The target was phosphoglycerate mutase from Actinomycetota.

Target sequence: MTAGCTRKVPSKQLVLIRHAKSAYPVGVGDHERPLNKRGVRDGAAVGRWLAKSGLMNLKISVVVSSARRTQETWALINGEGIDVIARTEPWLYEASQQTILEVIRATPLEVEVLVIIAHNPGLEDVAVTIATNRESSSYLLLTEKYPTSGVTVFEVVEWSTLAADSALLTEFSVPRG

Starting minibinder sequence: SLRREVRKLMYRAYSRDLRPELPPIPDPDGEDQGDPDPFVDTLSEAELAEYAAAYRALLAANQ

Computed backbone of the complex, before any changes:
């Protein structure tokens, strides 16, 4: 928790996660590429990070792209004691930033934490576009590279109106196992 | 930056199972063909320009 900060209530939290590192096996189509050995360790590390964050104790919705690598990343996260049922959303595979924003904007009002597990470039484009604090060091690093297993957390006023320059980037973490 | 653009082009091509006629990307972990993320970090500006041109042409040809 950031020391000395008082948050206004209610605050919604958007968590964007790029899937963990994947393999490129010969003869396997992109949608079916699995995680590699490093990705398995890193996906578990993301899970441990989320478990310690306290975010998973709130009213949470988890939405995951249909690709094998995003599904495996979620399975590793969930295996760290999270015990949340995620929704698989095929439209997140190869999604543009606009499609990802539409998925976010459709989130029910009562959801306090939304986790999206998806792909670049759409995911990083959303993160760069929505951030308000564009002079922060976290933002500048984000604009250069959103790596695999990268996690951004944003404070969001309302799901349905999320737009450019409308969410505060509060964390950028890259857990590694 | 040009490095970020090259990554984006490579992601788009790979998601459509498209590959240009360029040398195979080395994989220091030895698991299979190389991962574009760390590979792009190793490229010089001249190499980035070459990769950008190749991937742009590939994507344009396969719209």
């Amino acid at each position: 928790m950031t020391a000395g900060c008082t948050r206004k209530v209610p605050s919604k939290q958007l968590v964007l996660i790029r899937h963990a590192k994947s393999a490129y096996p010969v003869g396997v189509g992109d949608h079916e590429r699995p995680l590699n050995k490093r990705g398995v360790r890193d996906g578990a590390a993301v899970g441990r990070w989320l478990a310690k964050s306290g975010l998973m104790n709130l009213k949470i919705s988890v939405v995951v792209s249909s690709a094998r690598r995003t599904q495996e990343t979620w399975a590793l996260i969930n295996g760290e004691g999270i015990d949340v049922i995620a929704r698989t959303e095929p439209w997140l595979y190869e999604a543009s930033q606009q499609t990802i924003l539409e998925v976010i904007r459709a989130t029910p009002l009562e959801v306090e934490v939304l986790v999206i597990i998806a792909h670049n470039p759409g995911l990083e484009d959303v993160a760069v576009t929505i951030a308000t604090n564009r002079e922060s060091s976290s933002y500048l690093l984000l604009t250069e590279k959103y790596p695999t297993s990268g996690v951004t957390v944003f404070e969001v006023v309302e799901w349905s109106t999320l737009a450019a320059d409308s969410a505060l980037l509060t964390e950028f973490s890259v857990p590694r196992g | 930056s040009l490095r970020r653009e090259v990554r984006k082009l490579m992601y788009r091509a790979y998601s459509r199972d498209l590959r240009p006629e360029l040398p195979p990307i080395p994989d220091p972990d030895g698991e299979d063909q190389g991962d574009p993320d760390p590979f792009v970090d190793t490229l010089s500006e001249a190499e980035l320009a070459e990769y950008a041109a190749a991937y742009r042409a590939l994507l344009a040809a396969n719209q």

All structures and binding outcomes described here were computed by a predictive model, not measured.

## Variant 1: D32G

The loop swap D32G left predicted binding about level with the starting design, which remained the reference, meaning the best design so far. The binder could not be placed reliably on the target with either aspartate or glycine here, so there were no contacts to compare.

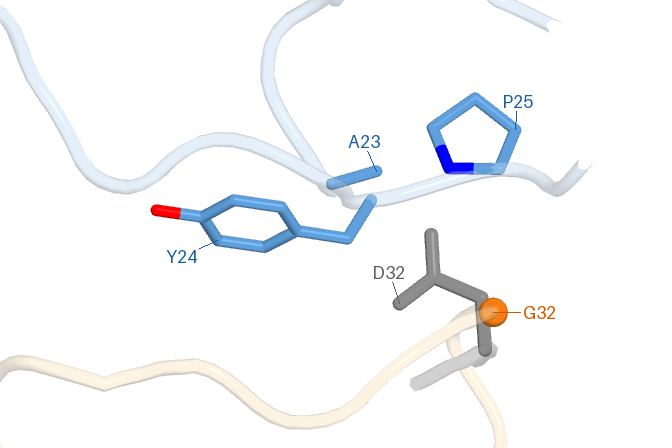
D32G is shown with the old side chain in gray, the new residue in orange and target Ala23, Tyr24 and Pro25 in blue. Each close-up shows one of several predicted models, with close polar atoms joined by dashes; the text goes by what most predictions agree on, which may be fewer bonds.

## Variant 2: R4Y and Y14M

With R4Y and Y14M in its first helix, this variant was expected to be a weaker binder and was dropped. One swap removed a positive charge and the other replaced an aromatic ring with a flexible chain. Neither design had a dependable pose, so contacts could not explain the decline.

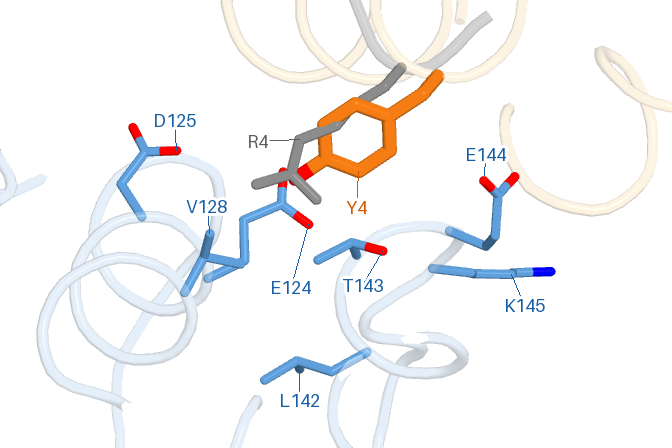
R4Y is shown near target Glu124, Asp125, Glu144 and Lys145.

## Variant 3: D37E and R56A

D37E and R56A improved the modelled interface, and the variant became the reference. The binder now took a well-defined position, with Glu37 in its second helix forming salt bridges to target Arg18 and Lys145 and resting against the lysine. Ala56, in the binder's third helix, made no lasting contact. Glutamate's extra methylene plausibly helped the carboxylate reach the basic pair, although this variant did not separate the swaps.

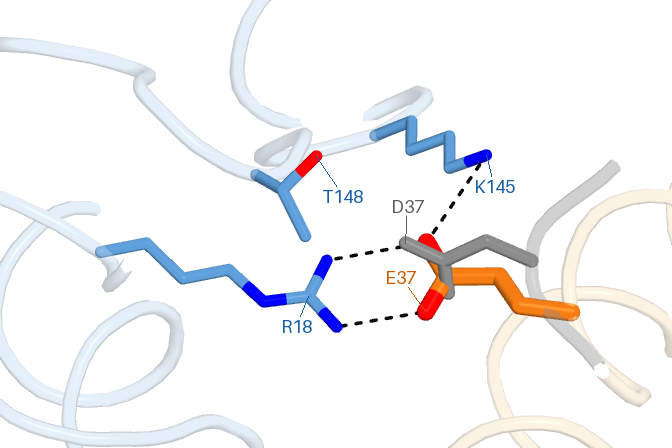
D37E is shown with target Arg18, Lys145 and Thr148.

## Variant 4: S15N and D35L

Combining S15N with D35L made the modelled interface deteriorate sharply, and neither was kept. In the reference, binder Ser15 lay against target Glu94, while binder Asp35 paired with target Lys21 and touched Tyr24. The variant had no reliable pose. Leucine could not supply that salt bridge, and asparagine may have crowded the space that serine fitted; either could have been responsible.

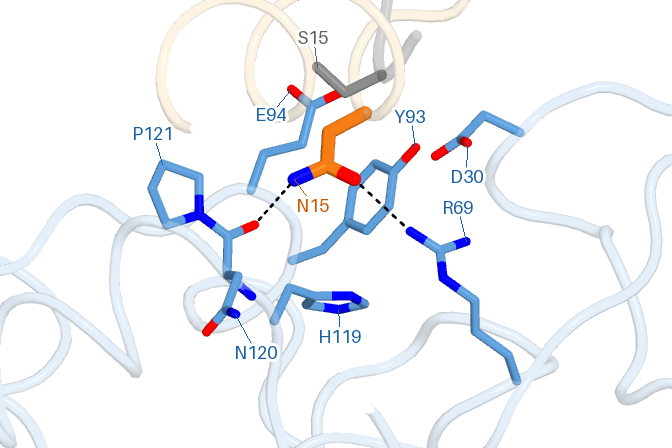
S15N is shown among target residues including Asp30, Tyr93, Glu94 and Asn120.

## Variant 5: R4L

R4L alone gave what was expected to be a much weaker binder, so the reference stood. Arg4, in the binder's first helix, had formed a salt bridge with target Asp125. With leucine there, the binder no longer settled into a clear position, suggesting that this acidic patch called for a positive charge that a hydrophobic side chain could not replace.

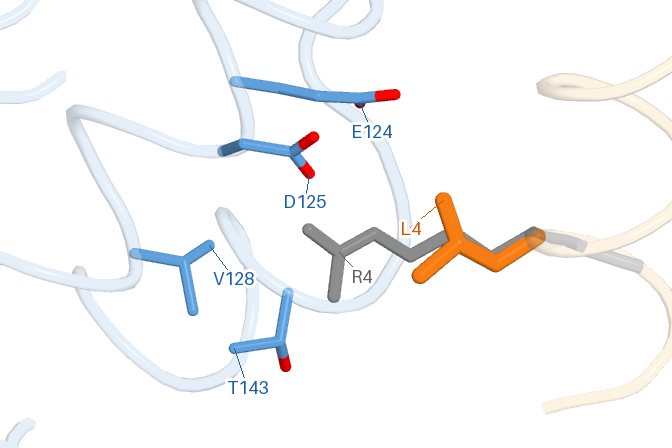
R4L is shown beside target Glu124, Asp125, Val128 and Thr143.

## Variant 6: R7D and S15N

The modelled interface deteriorated greatly under R7D and S15N, and both were discarded. Binder Arg7 had hydrogen-bonded to the backbone of target Glu144 and lain along Lys145, while binder Ser15 had touched target Glu94. No trustworthy pose remained. Aspartate lacks arginine's reach and hydrogen-bond donors, which offered one explanation, but S15N had also been present in variant 4 and may have contributed both times.

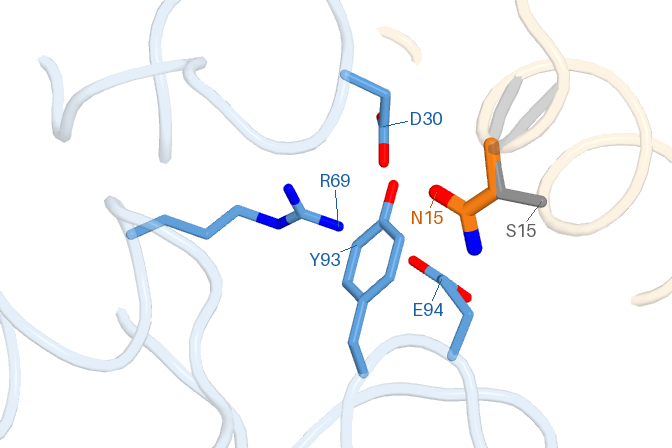
S15N is shown near target Asp30, Arg69, Tyr93 and Glu94, with the variant laid onto the earlier design's pose.

## Variant 7: D32G

D32G, tried again on the current reference, was expected to give a stronger binder and was carried forward. Binder Asp32 had leaned on target Lys21 and formed a salt bridge with it, whereas glycine only grazed target Tyr24, Pro25 and Val26. The neighboring binder residue, Gln33, gained packing against target Tyr24 and Val26 and a hydrogen bond to the Pro25 backbone.

Glycine's backbone freedom may have let the loop settle closer to this surface. The same swap had made little difference in variant 1, perhaps because there was then no defined interface to refine.

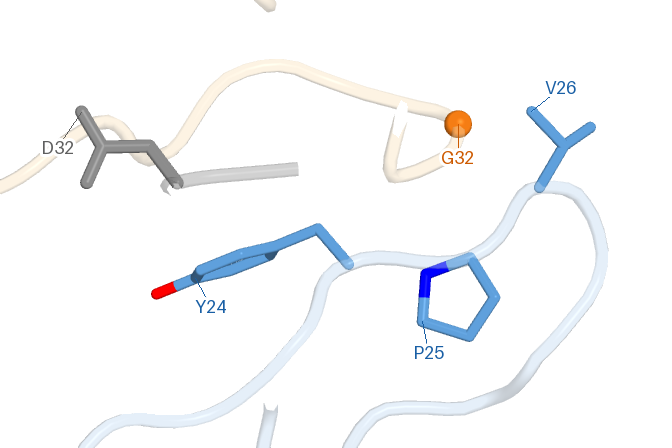
D32G is shown with target Tyr24, Pro25 and Val26, with the old binder laid onto the new pose.

## Variant 8: D17T, G32Y and D35M

The loop swaps D17T, G32Y and D35M produced a far weaker predicted binder and were set aside. Binder Asp17 had contacted target Gly29 and hydrogen-bonded to the Asp30 backbone, and binder Asp35 had paired with target Lys21 while resting on Tyr24. The variant could not be placed with confidence. Losing either carboxylate might have mattered, as might putting a bulky ring where binder Gly32 had skimmed the target.

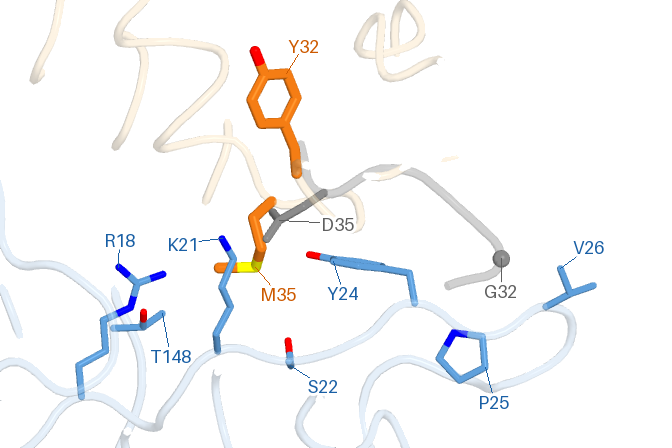
D35M and G32Y are shown near target Lys21, Tyr24, Pro25 and Val26.

## Variant 9: Y11W, I25V and A54K

Together, Y11W, I25V and A54K improved the modelled interface, and all entered the reference. In the binder's first helix, Trp11 kept tyrosine's packing against target Asn120 and Pro121 and also reached Glu124. Binder positions 25 and 54 had no persistent target contact before or after.

Elsewhere, binder Arg19 gained a hydrogen bond to the backbone of target Val28 but approached the like-charged Arg33, and binder Gln33 lost its contacts with target Pro25 and Val26. These mixed changes did not single out any swap as the cause.

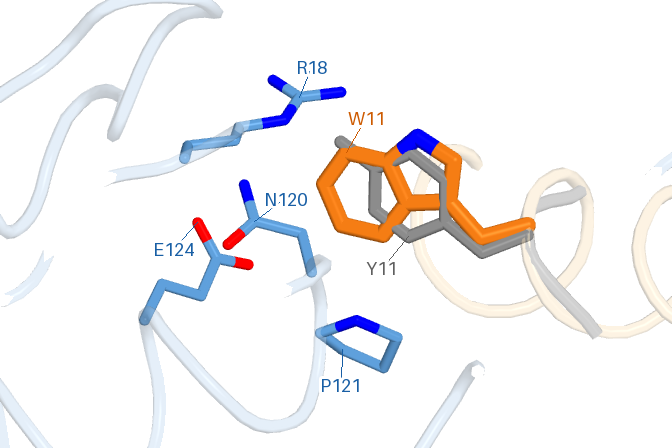
Y11W is shown with target Arg18, Asn120, Pro121 and Glu124.

## Variant 10: K8V, Q33S and E37D

A weaker binder was expected from K8V, Q33S and E37D, so none was retained. Each shortened a binder side chain. Val8 still touched target Pro121 but lacked lysine's salt bridge to target Asp125. Binder Ser33 only brushed target Tyr24, and binder Asp37 held target Arg18 but lost Lys145. The missing charge pairs were a likely cost, though their shares could not be separated.

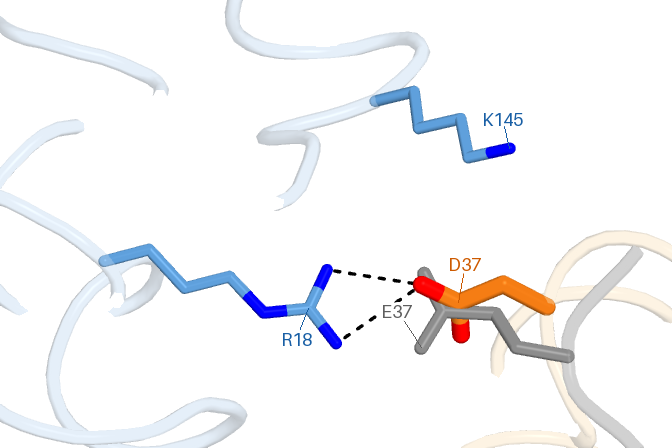
E37D is shown beside target Arg18 and Lys145.

## Variant 11: R7E, R19P and E37D

R7E, R19P and E37D caused a severe deterioration of the modelled interface, and the reference was unchanged. Binder Arg7 and Arg19 had hydrogen-bonded to the target backbone at Glu144 and Val28, respectively, and binder Glu37 had bridged target Arg18 and Lys145. The variant had no dependable pose. Charge reversal, proline's constraint on the loop and the shorter acid were all possible causes.

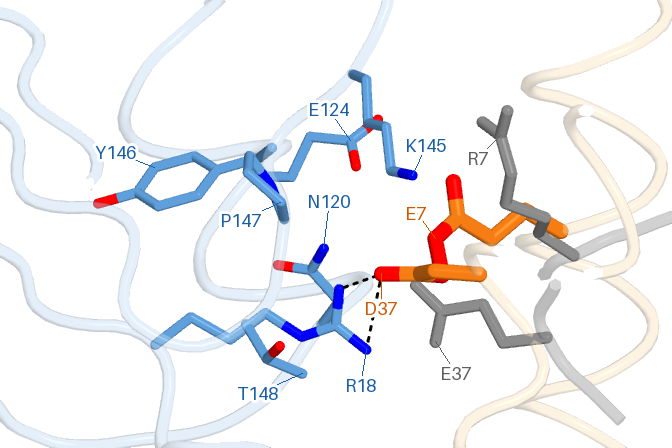
E37D and R7E are shown among target residues including Arg18, Glu124 and Lys145.

## Variant 12: P38A

With P38A, the design was expected to be a stronger binder, and it became the reference. Pro38, in the binder's second helix, had made only glancing contact with target Lys21, and alanine made no consistent contact, so direct interactions did not explain the gain. Alanine may have better suited the helix next to binder Glu37.

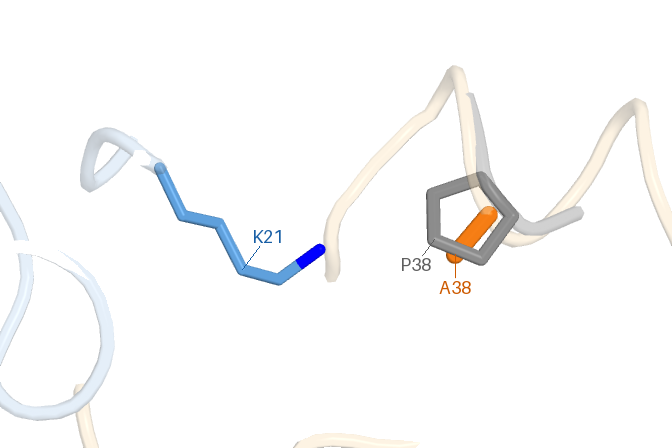
P38A is shown with target Lys21.

## Variant 13: E37A

The modelled interface deteriorated markedly with E37A, which was rejected. Alanine removed the binder carboxylate that had paired with target Arg18 and Lys145, and no reliable pose was left. As the only swap, it suggested that these salt bridges helped anchor the whole binder.

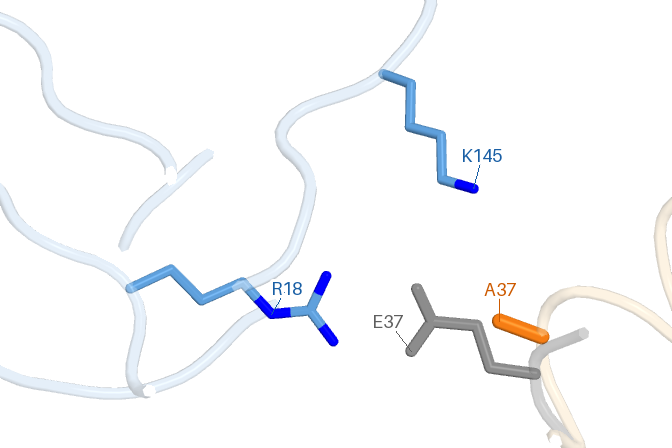
E37A is shown next to target Arg18 and Lys145.

## Variant 14: E37D

On its own, E37D was expected to make a much weaker binder, and glutamate stayed. Binder Asp37 kept the salt bridge to target Arg18 but merely rested against Lys145. In the binder's first helix, Arg7 lost its packing against target Lys145 and Trp11 lost touch with target Glu124, while Arg4 gained packing on that glutamate. Since the charge was unchanged, side-chain length appeared to matter for pairing with both basic residues.

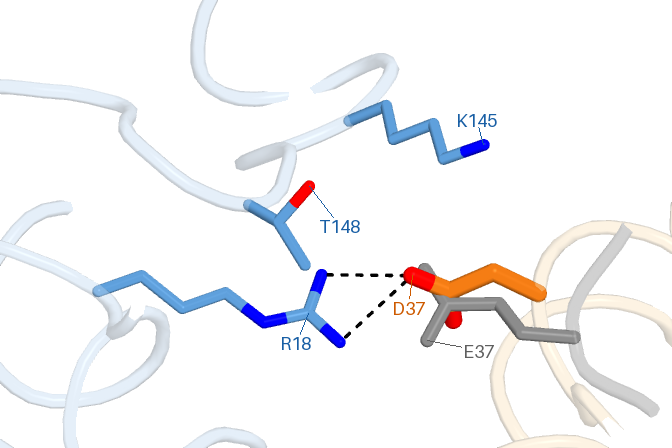
E37D is shown with target Arg18, Lys145 and Thr148.

## Variant 15: R4F, K8Y and Q33Y

The aromatic swaps R4F, K8Y and Q33Y made the modelled interface much poorer and were not adopted. Binder Phe4 and Tyr8 lay against target Glu124 and Pro121, respectively, but the salt bridges from these positions to target Glu124 and Asp125 were gone. Binder Tyr33 kept its packing on target Tyr24 and Val26 and added a hydrogen bond between its backbone and that of Tyr24.

Binder Arg7, Trp11 and Glu31 also lost packing against target Lys145, Glu124 and Asn36, respectively. The lost positive charges probably outweighed any gain, consistent with R4L.

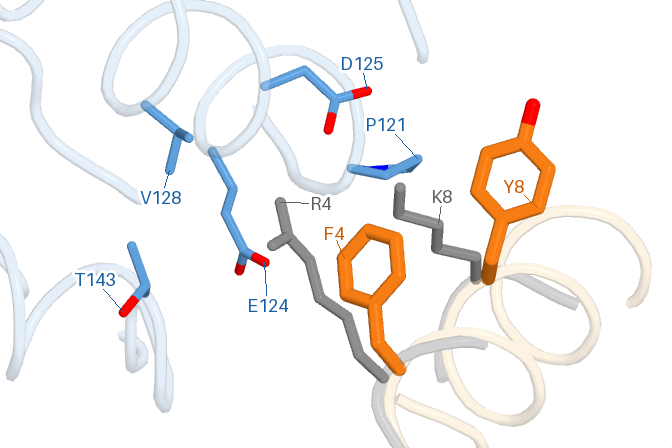
R4F and K8Y are shown near target Pro121, Glu124 and Asp125.

## Variant 16: W11Q

W11Q yielded a far weaker predicted binder and was dropped. Binder Gln11 still met target Asn120 and Pro121 but not Glu124. The binder's loop contacts also shifted: Arg19 left target Arg33, touched target Tyr24 and hydrogen-bonded to the target backbone at Tyr24 and Pro25, while binder Glu31 lost its packing on target Asn36 and its hydrogen bond to the Lys37 backbone. A flexible amide may have been a poor substitute for a flat aromatic ring against the target's proline.

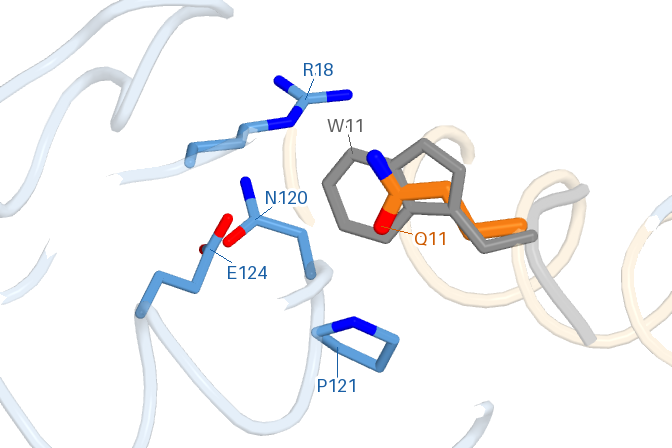
W11Q is shown beside target Arg18, Asn120, Pro121 and Glu124.

## Variant 17: E37R

After the charge reversal E37R, the modelled interface deteriorated steeply, and the reference was retained. The salt bridges to target Arg18 and Lys145 disappeared along with any well-defined pose. Those positive residues presumably repelled arginine, although losing the acid had been enough to unsettle the binder in E37A.

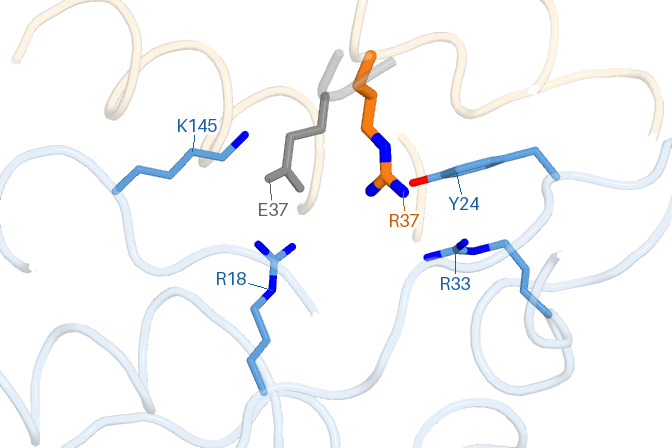
E37R is shown near target Arg18, Tyr24, Arg33 and Lys145, with the variant laid onto the earlier design's pose.

## Variant 18: W11Y

The reversion W11Y was expected to bind about as well as the reference, which kept tryptophan. Binder Tyr11 lay against target Asn120 and Pro121 without reaching Glu124, and binder Arg4 lost its salt bridge to that glutamate. Set beside W11Q, this suggested that an aromatic ring mattered more than contact with target Glu124, and that Y11W alone might not have explained the gain in variant 9.

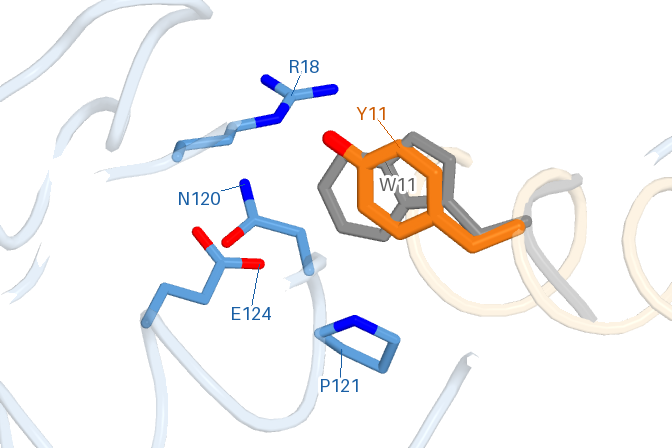
W11Y is shown with target Arg18, Asn120, Pro121 and Glu124.

## Final design

The best design was variant 12, which was expected to be a much stronger binder than the start and had a confidently predicted interface. It carried Y11W, I25V, D32G, D37E, P38A, A54K and R56A.

Final sequence: SLRREVRKLMWRAYSRDLRPELPPVPDPDGEGQGDPEAFVDTLSEAELAEYAAKYAALLAANQ

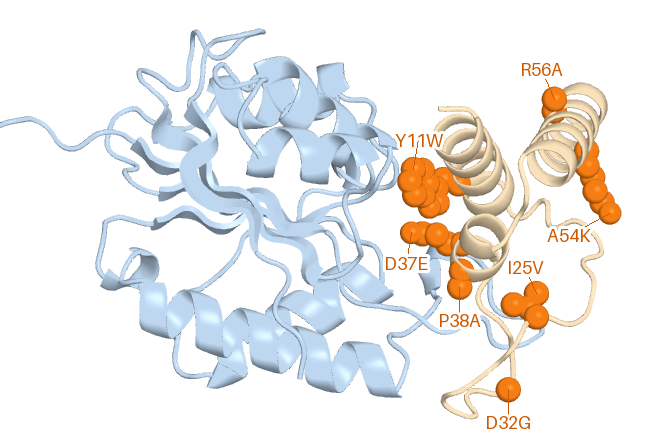
The whole final complex is shown with the target in pale blue, the binder in pale orange and the side chains that differ from the start as orange spheres.

## What the predictions favored

The predictions favored complementary charges on either side of an aromatic contact. The clearest preference was for glutamate at binder position 37, long enough to pair with target Arg18 and Lys145; binder Asp41 also paired with that lysine. On the binder's first helix, Arg4 and Lys8 met the acidic patch of target Glu124 and Asp125, though only Arg4 was tested alone. Binder position 11 did best with tryptophan or tyrosine against target Asn120 and Pro121.

Once a pose was established, glycine at binder position 32 and alanine at 38 each helped despite scant target contact. Support for keeping binder Arg7, Asp17 and Arg19 on the target backbone, Ser15 against target Glu94, Gln33 against target Tyr24 and Asp35 beside target Lys21 was less direct, since these changed only in combinations.

The changes to avoid, as modelled, were shortening, removing or reversing the acid at binder position 37, trading the first helix's positive charges for hydrophobic or acidic side chains, and replacing the ring at position 11 with a flexible polar group.